Biochemist: The target is the ferrous iron transporter FeoA-like domain-containing protein from Nostocales.

Target sequence: MFTNFTVMGCSLELLKSGECGIVTFCQTQDETIRKKLISMGIKTGNTITVEQQFPTFIIKCGSLSMTINRQIARAIYVRVIDG

Starting minibinder: SKLLEEFLEEFKNNPNKPLIFDHLVKGLQKDDKSPEAEKVTIFLELKNGIIKSTIFLKDKEGRSMEYEYTVKPKDFDDVVEYLLERFKNAEIIQ

Folding the sequences together gives this model.
């Protein structure tokens, strides 16, 4: 039970629909994923809201919604915020 | 687990010394947001008269989650009770 503990941060993949966070870092050993993150403009300080987890991960960053796969979501670590 | 009990008792006996509990685990009960963890880090410190308890969990696939709970020292037993219940069926791997 988490009633006494507050989630401070997590991999983006673990956020549910409607939850949001601020990117603290991105980390991956996969060069294809690193290049994709750069091309998407996802970097430290961006606010990401999860719009959908299934069947694919859909996120909102600024005014843009984008579909990402779970490996990309796993590479993004966020500090959780109250919406 | 007896190892976790000793860790918590050590902090209770000397709270001005920050302590870290950093172990591989099996059988830590998952919940709605947390996958089954394979590694746990618990950090305890007393800062500005407040005990801060931080739990960091990591699963086999590299996903991670960080939790925090702050209490006044008189309420530290609430943290102990929570952690012992959470870990009651968990195996701590030394």
């Amino acid at each position: 039970m988490f009633t006494n503990f507050t989630v401070m941060g997590c991999s983006l993949e673990l956020l549910k629909s409607g939850e949001c966070g601020i990117v603290t870092f991105c980390q991956t050993q996969d060069e294809t994923i690193r290049k994709k993150l750069i091309s998407m403009g996802i970097k430290t300080g961006n606010t990401i809201t999860v719009e959908q987890q299934f069947p694919t991960f859909i996120i909102k960053c600024g005014s843009l919604s984008m579909t990402i796969n779970r490996q990309i979501a796993r590479a993004i670590y966020v500090r959780v915020i109250d919406g | 687990s007896k190892l976790l009990e000793e860790f918590l008792e050590e902090f209770k006996n000397n709270p001005n010394k920050p302590l870290i509990f950093d172990h591989l685990v099996k059988g830590l009960q998952k919940d709605d947001k947390s996958p089954e963890a394979e590694k746990v880090t618990i950090f305890l410190e007393l800062k500005n008269g407040i005990i801060k308890s931080t739990i960091f969990l990591k699963d086999k696939e590299g996903r991670s989650m960080e939790y925090e709970y702050t209490v006044k020292p008189k309420d530290f037993d609430d943290v102990v009770e929570y952690l012992l219940e959470r870990f009651k069926n968990a195996e701590i791997i030394q």

All structures and binding effects here come from computation, not measurement.

The first variant is E66F+E68D. What do those glutamates touch, and how does it fare?

Structural biologist: Both sit in binder strand 4 and pack against target M8. E66 pairs backbone to backbone with target M8 and G9, and E68 with target T6. The variant is far inferior by the score, so the starting design stays. No reliable pose emerges. The strand pairing may be disturbed, but neither edit can be blamed alone.

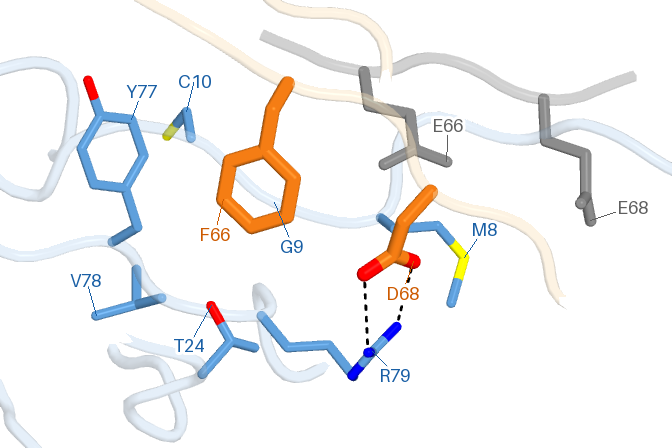
E66F+E68D near target M8, G9, Y77 and R79, with old side chains gray, new ones orange and target residues blue. These views use one predicted model apiece and draw its polar contacts as dashes; the discussion ignores those that don't recur across predictions.

Biochemist: What about Y69K?

Structural biologist: Y69, also in strand 4, rests against target N4 and F5. By the model, the variant is more likely to bind, and it becomes the best design so far. Lysine keeps both contacts and adds a hydrogen bond to the backbone of target N4, which may explain the gain. Elsewhere, binder R86 meets target F2, while binder K33 loses its salt bridge with target E19.

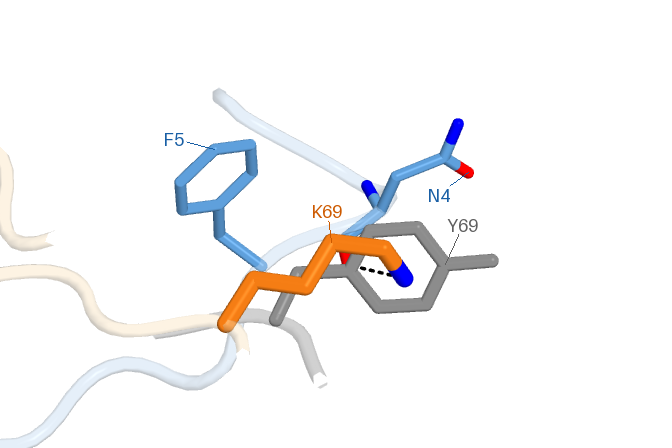
Y69K beside target N4 and F5.

Biochemist: With K69 in place, what does I55K do?

Structural biologist: I55, in strand 3, lies against target F2 and F5. Lysine here makes binding far less likely, by the model, and is dropped. The binder can no longer be placed with confidence, probably because a charged group is costly to bury against two aromatic rings.

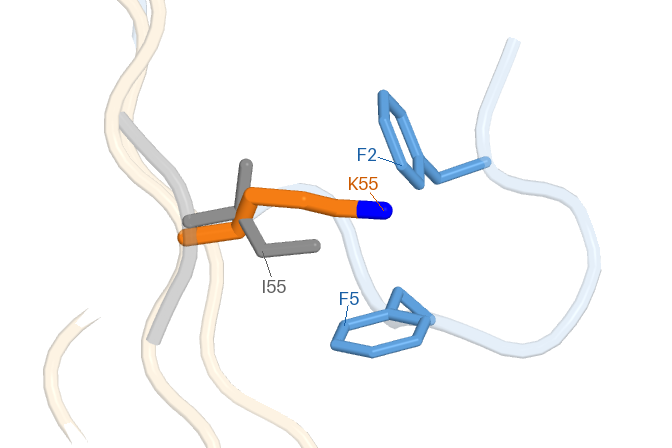
I55K overlaid on the earlier design's pose, with target F2 and F5.

Biochemist: How does E68Y+K69M compare?

Structural biologist: E68 pairs with the backbone of target T6 and touches target M8, while K69 contacts target N4 and F5. By the score, the pair is far inferior to the best design so far, and the pose is uncertain. Methionine cannot make lysine's side-chain hydrogen bond, and tyrosine may crowd the paired strands, but their effects cannot be separated.

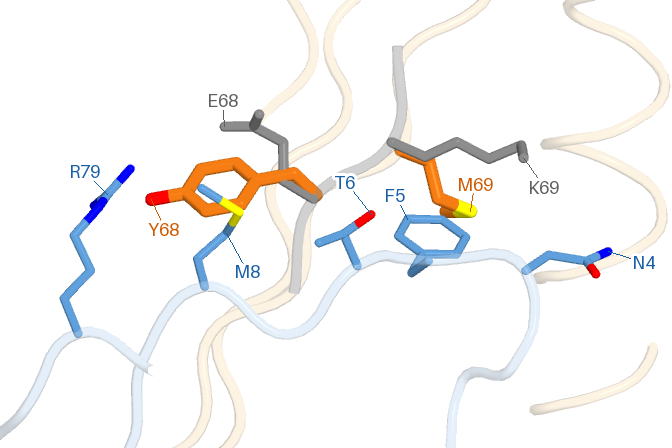
E68Y+K69M overlaid on the earlier design's pose, with target N4, F5, T6 and M8.

Biochemist: And E6K, in the binder's helix 1?

Structural biologist: E6 has no lasting contact with the target. The variant is about level by the score and is not kept. Lysine makes no steady contact either, so this charge probably matters little. Binder K33 regains its salt bridge with target E19 and binder E66 packs against target G9, without evident benefit.

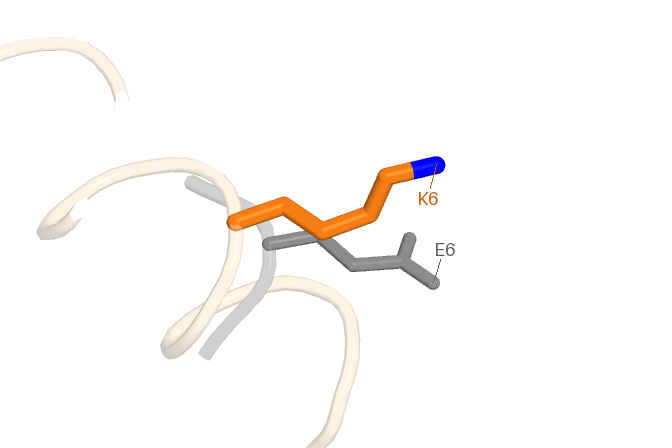
E6K, with no target residue near enough to draw.

Biochemist: What happens with F56I+E66Y?

Structural biologist: F56, in strand 3, just grazes target Y77. In the best design so far, E66 hydrogen-bonds to that tyrosine besides pairing with target M8 and G9. This variant is much less likely to bind, by the model, and is set aside. It has no dependable pose. Both variants with a ring at binder position 66 fare badly, hinting at a poor fit, though each carries a second edit.

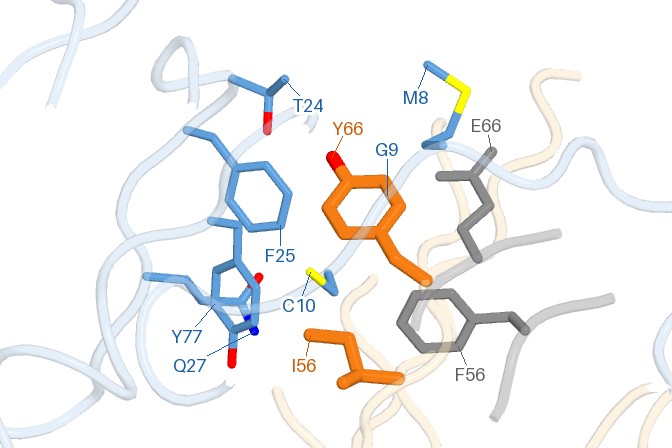
F56I+E66Y near target M8, G9, F25 and Y77.

Biochemist: What does S64L change?

Structural biologist: S64, in strand 4, holds target S11 through backbone hydrogen bonds. By the model, binding is about as likely as before, so serine stays. Leucine preserves those bonds and leans on target Y77, while binder M65 loses touch with target L14. The swap is probably tolerated because the bonds need only the binder's main chain.

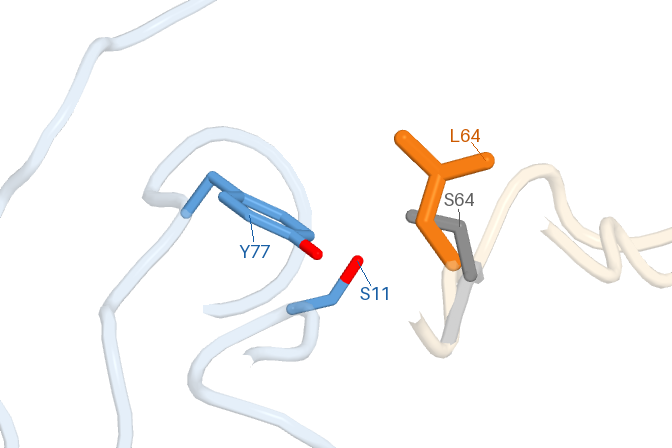
S64L beside target S11 and Y77.

Biochemist: And F56H?

Structural biologist: F56 has only that glancing contact with target Y77. The variant comes out far inferior by the score, so phenylalanine remains. Histidine has no stable target contact, but so small a loss hardly explains the result. Phenylalanine may instead support the binder's own fold, which a smaller, more polar ring could do less well.

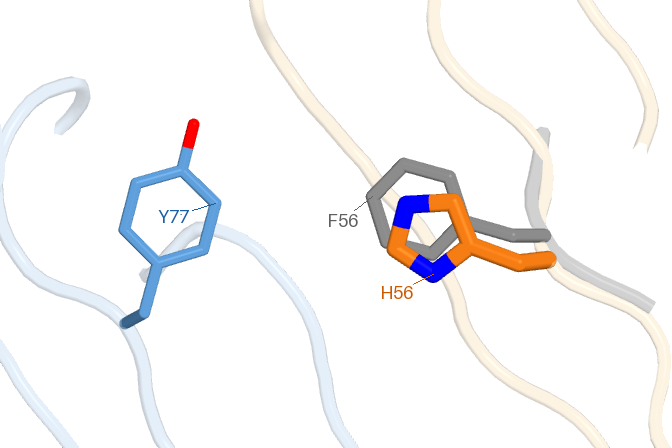
F56H near target Y77.

Biochemist: How does K33R fare?

Structural biologist: K33 sits in a binder loop and has no steady target partner in the best design so far. Arginine is superior by the score and is carried forward with K69. It forms a salt bridge with target E19, packs against target K16 and hydrogen-bonds to the backbone of target L14. Its longer reach and broad guanidinium group plausibly let it engage several partners together. Binder R63 and E66 also gain packing on target S11 and G9, respectively, while binder P35 leaves target L14.

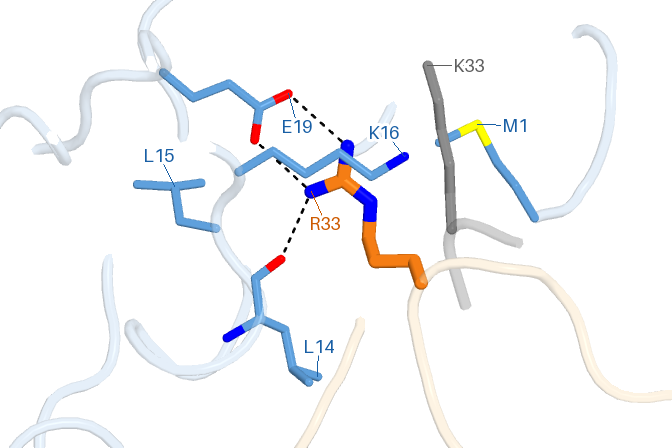
K33R with target L14, K16 and E19.

Biochemist: On that design, what comes of D31F?

Structural biologist: D31, a nearby loop residue, touches target M1 and hydrogen-bonds to its backbone. The model makes this variant far less likely to bind, and it is discarded. Phenylalanine finds no lasting contact. Binder R33 gains target C10 but loses its contacts with target L14 and K16, and binder I55 loses target F2. A bulky ring that cannot supply the hydrogen bond may shift the loop.

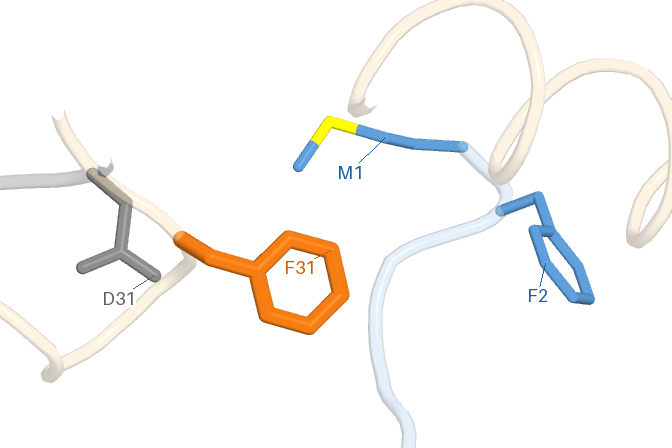
D31F near target M1 and F2.

Biochemist: And D31S, at the same position?

Structural biologist: This replaces the same aspartate against target M1. The score is essentially unchanged, and D31 stays. Serine retains both the packing and the hydrogen bond, which suggests that a small polar group matters more than negative charge. Binder R33 loses its bond to target L14 here too, so that loss alone is unlikely to explain the phenylalanine result.

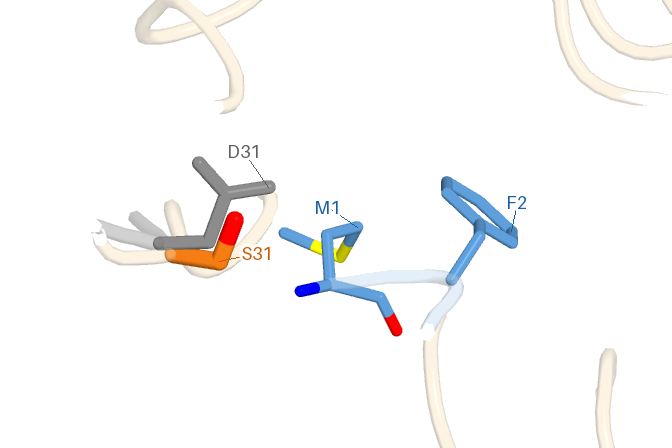
D31S near target M1 and F2.

Biochemist: What about E66M?

Structural biologist: E66 pairs with and packs against target M8 and G9, and hydrogen-bonds to target Y77. By the score, methionine is greatly inferior, so glutamate is retained. The backbone pairing and packing survive, but the bond to target Y77 disappears. That points to a need for the carboxylate, perhaps also because the target's positive R79 is nearby. It would fit the phenylalanine and tyrosine variants at this position too.

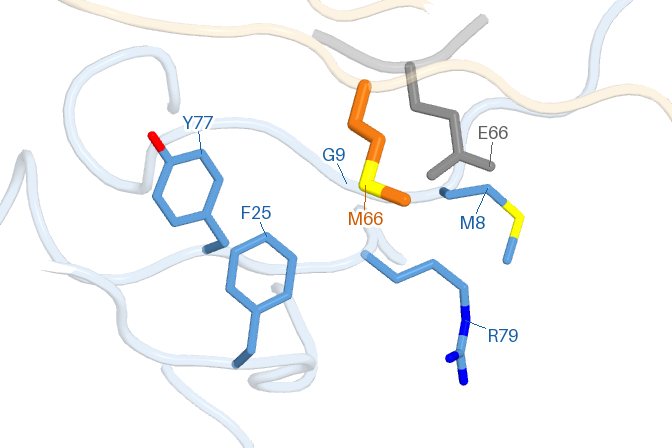
E66M with target M8, G9, Y77 and R79.

Biochemist: How does M65N turn out?

Structural biologist: M65, in strand 4, nestles against target V7, C10 and L14. The variant is less likely to bind, by the model, and is not adopted. Asparagine only brushes target G9, C10, L14 and Y77. It is probably too short and polar to cover this hydrophobic patch.

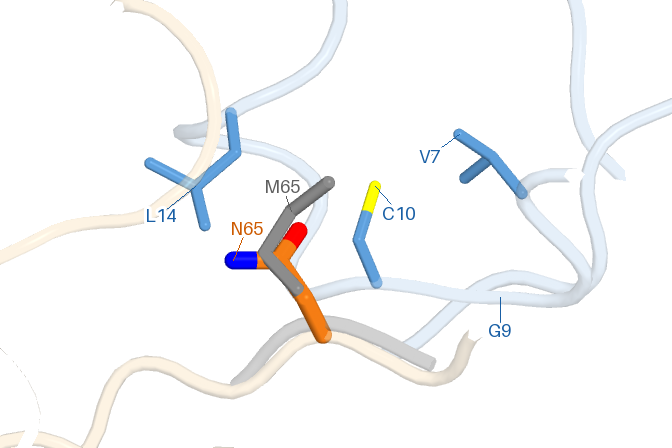
M65N among target V7, G9, C10 and L14.

Biochemist: What does S53V+R86L do?

Structural biologist: S53, in strand 3, touches target F5, and R86, in helix 2, touches target F2. The pair is superior by the score and joins R33 and K69 in the best design so far. Valine still meets target F5, whereas leucine has no steady target contact. Binder K30, R33 and P35 gain packing on target F5, V7 and L14, respectively, though a few contacts go, including binder I55 with target F2. Valine suits both a strand and an aromatic neighbour, but this variant alone cannot assign the credit.

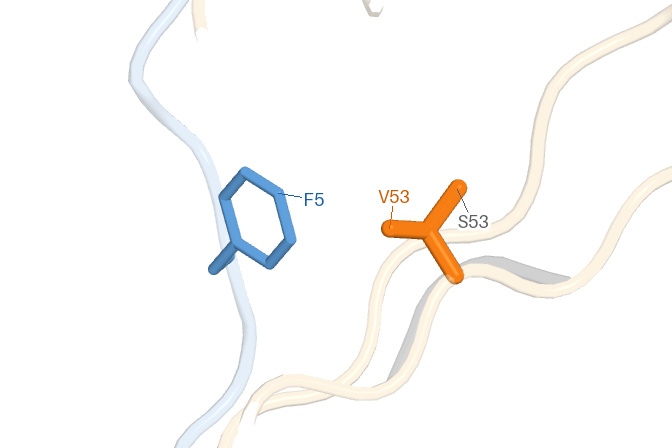
S53V beside target F5.

Biochemist: What if V53S restores the serine while L86 stays?

Structural biologist: V53 lies against target F5. Reverting it leaves the design far less likely to bind, by the model, so valine is kept. Serine still touches that ring, but neighbouring contacts rearrange, with binder R33 losing target V7 and binder S64 losing target Y77. This isolates valine's contribution when L86 is present. A better hydrophobic fit or a steadier strand could account for it.

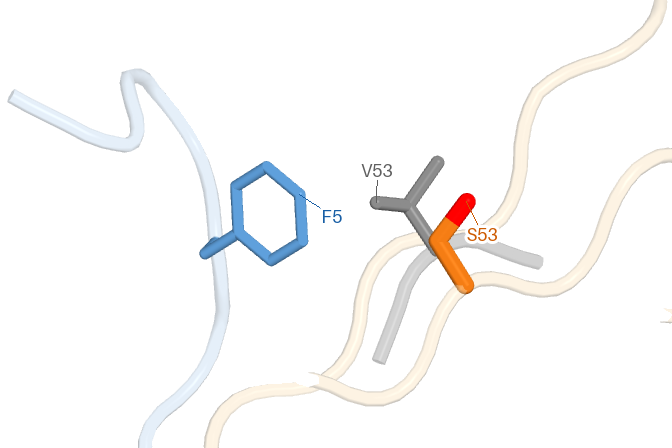
V53S beside target F5.

Biochemist: And K69H?

Structural biologist: In the best design so far, K69 rests on target F2 and F5. The two designs are about even by the score, so lysine stays. Histidine packs against target T3, N4 and F5 and hydrogen-bonds to the backbone of N4, while binder D78 and V79 lose target F2. The gains and losses may cancel.

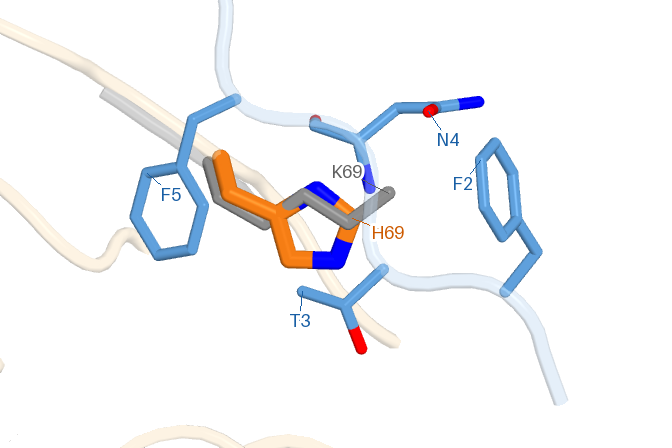
K69H with target F2, T3, N4 and F5.

Biochemist: Which design is best overall?

Structural biologist: The one carrying K33R+S53V+Y69K+R86L. It is far superior to the start by the score, and its interface is predicted with confidence.

Final sequence: SKLLEEFLEEFKNNPNKPLIFDHLVKGLQKDDRSPEAEKVTIFLELKNGIIKVTIFLKDKEGRSMEYEKTVKPKDFDDVVEYLLELFKNAEIIQ

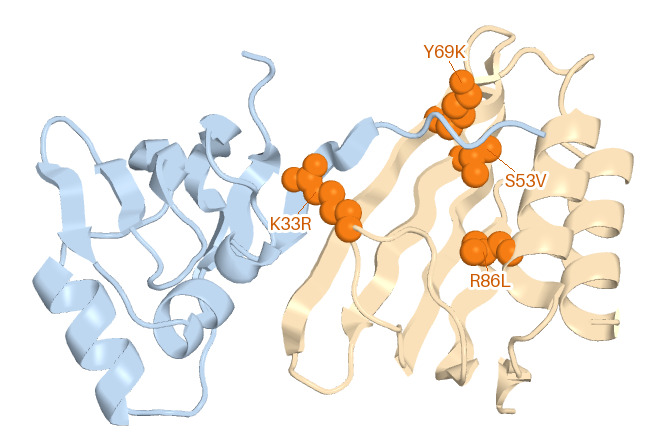
The whole final complex, with the target pale blue, the binder pale orange and side chains that differ from the start as orange spheres.

Biochemist: So what does this target want from a binder?

Structural biologist: The predictions favor a binder strand that pairs with the target's backbone from T6 to S11, through binder positions 64, 66 and 68. Position 64 accepts serine or leucine, but 66 is best as glutamate, which reaches target Y77 and R79 in the final design.

They also favor hydrophobic cover beside that pairing. Binder V53, I55, Y67 and Y82 surround target F5, and binder M65 covers target V7, C10 and L14. Lysine or histidine suits binder position 69. Around this core, binder R33, E61 and R63 form salt bridges with target E19, R74 and E13, respectively, and a small hydrogen-bonding residue suits binder position 31.

In the binder, the predictions argue against lysine at 55, small polar residues at 53 or 65, a bulky ring at 31 and losing the carboxylate at 66. They also favor keeping F56, however little of the target it touches.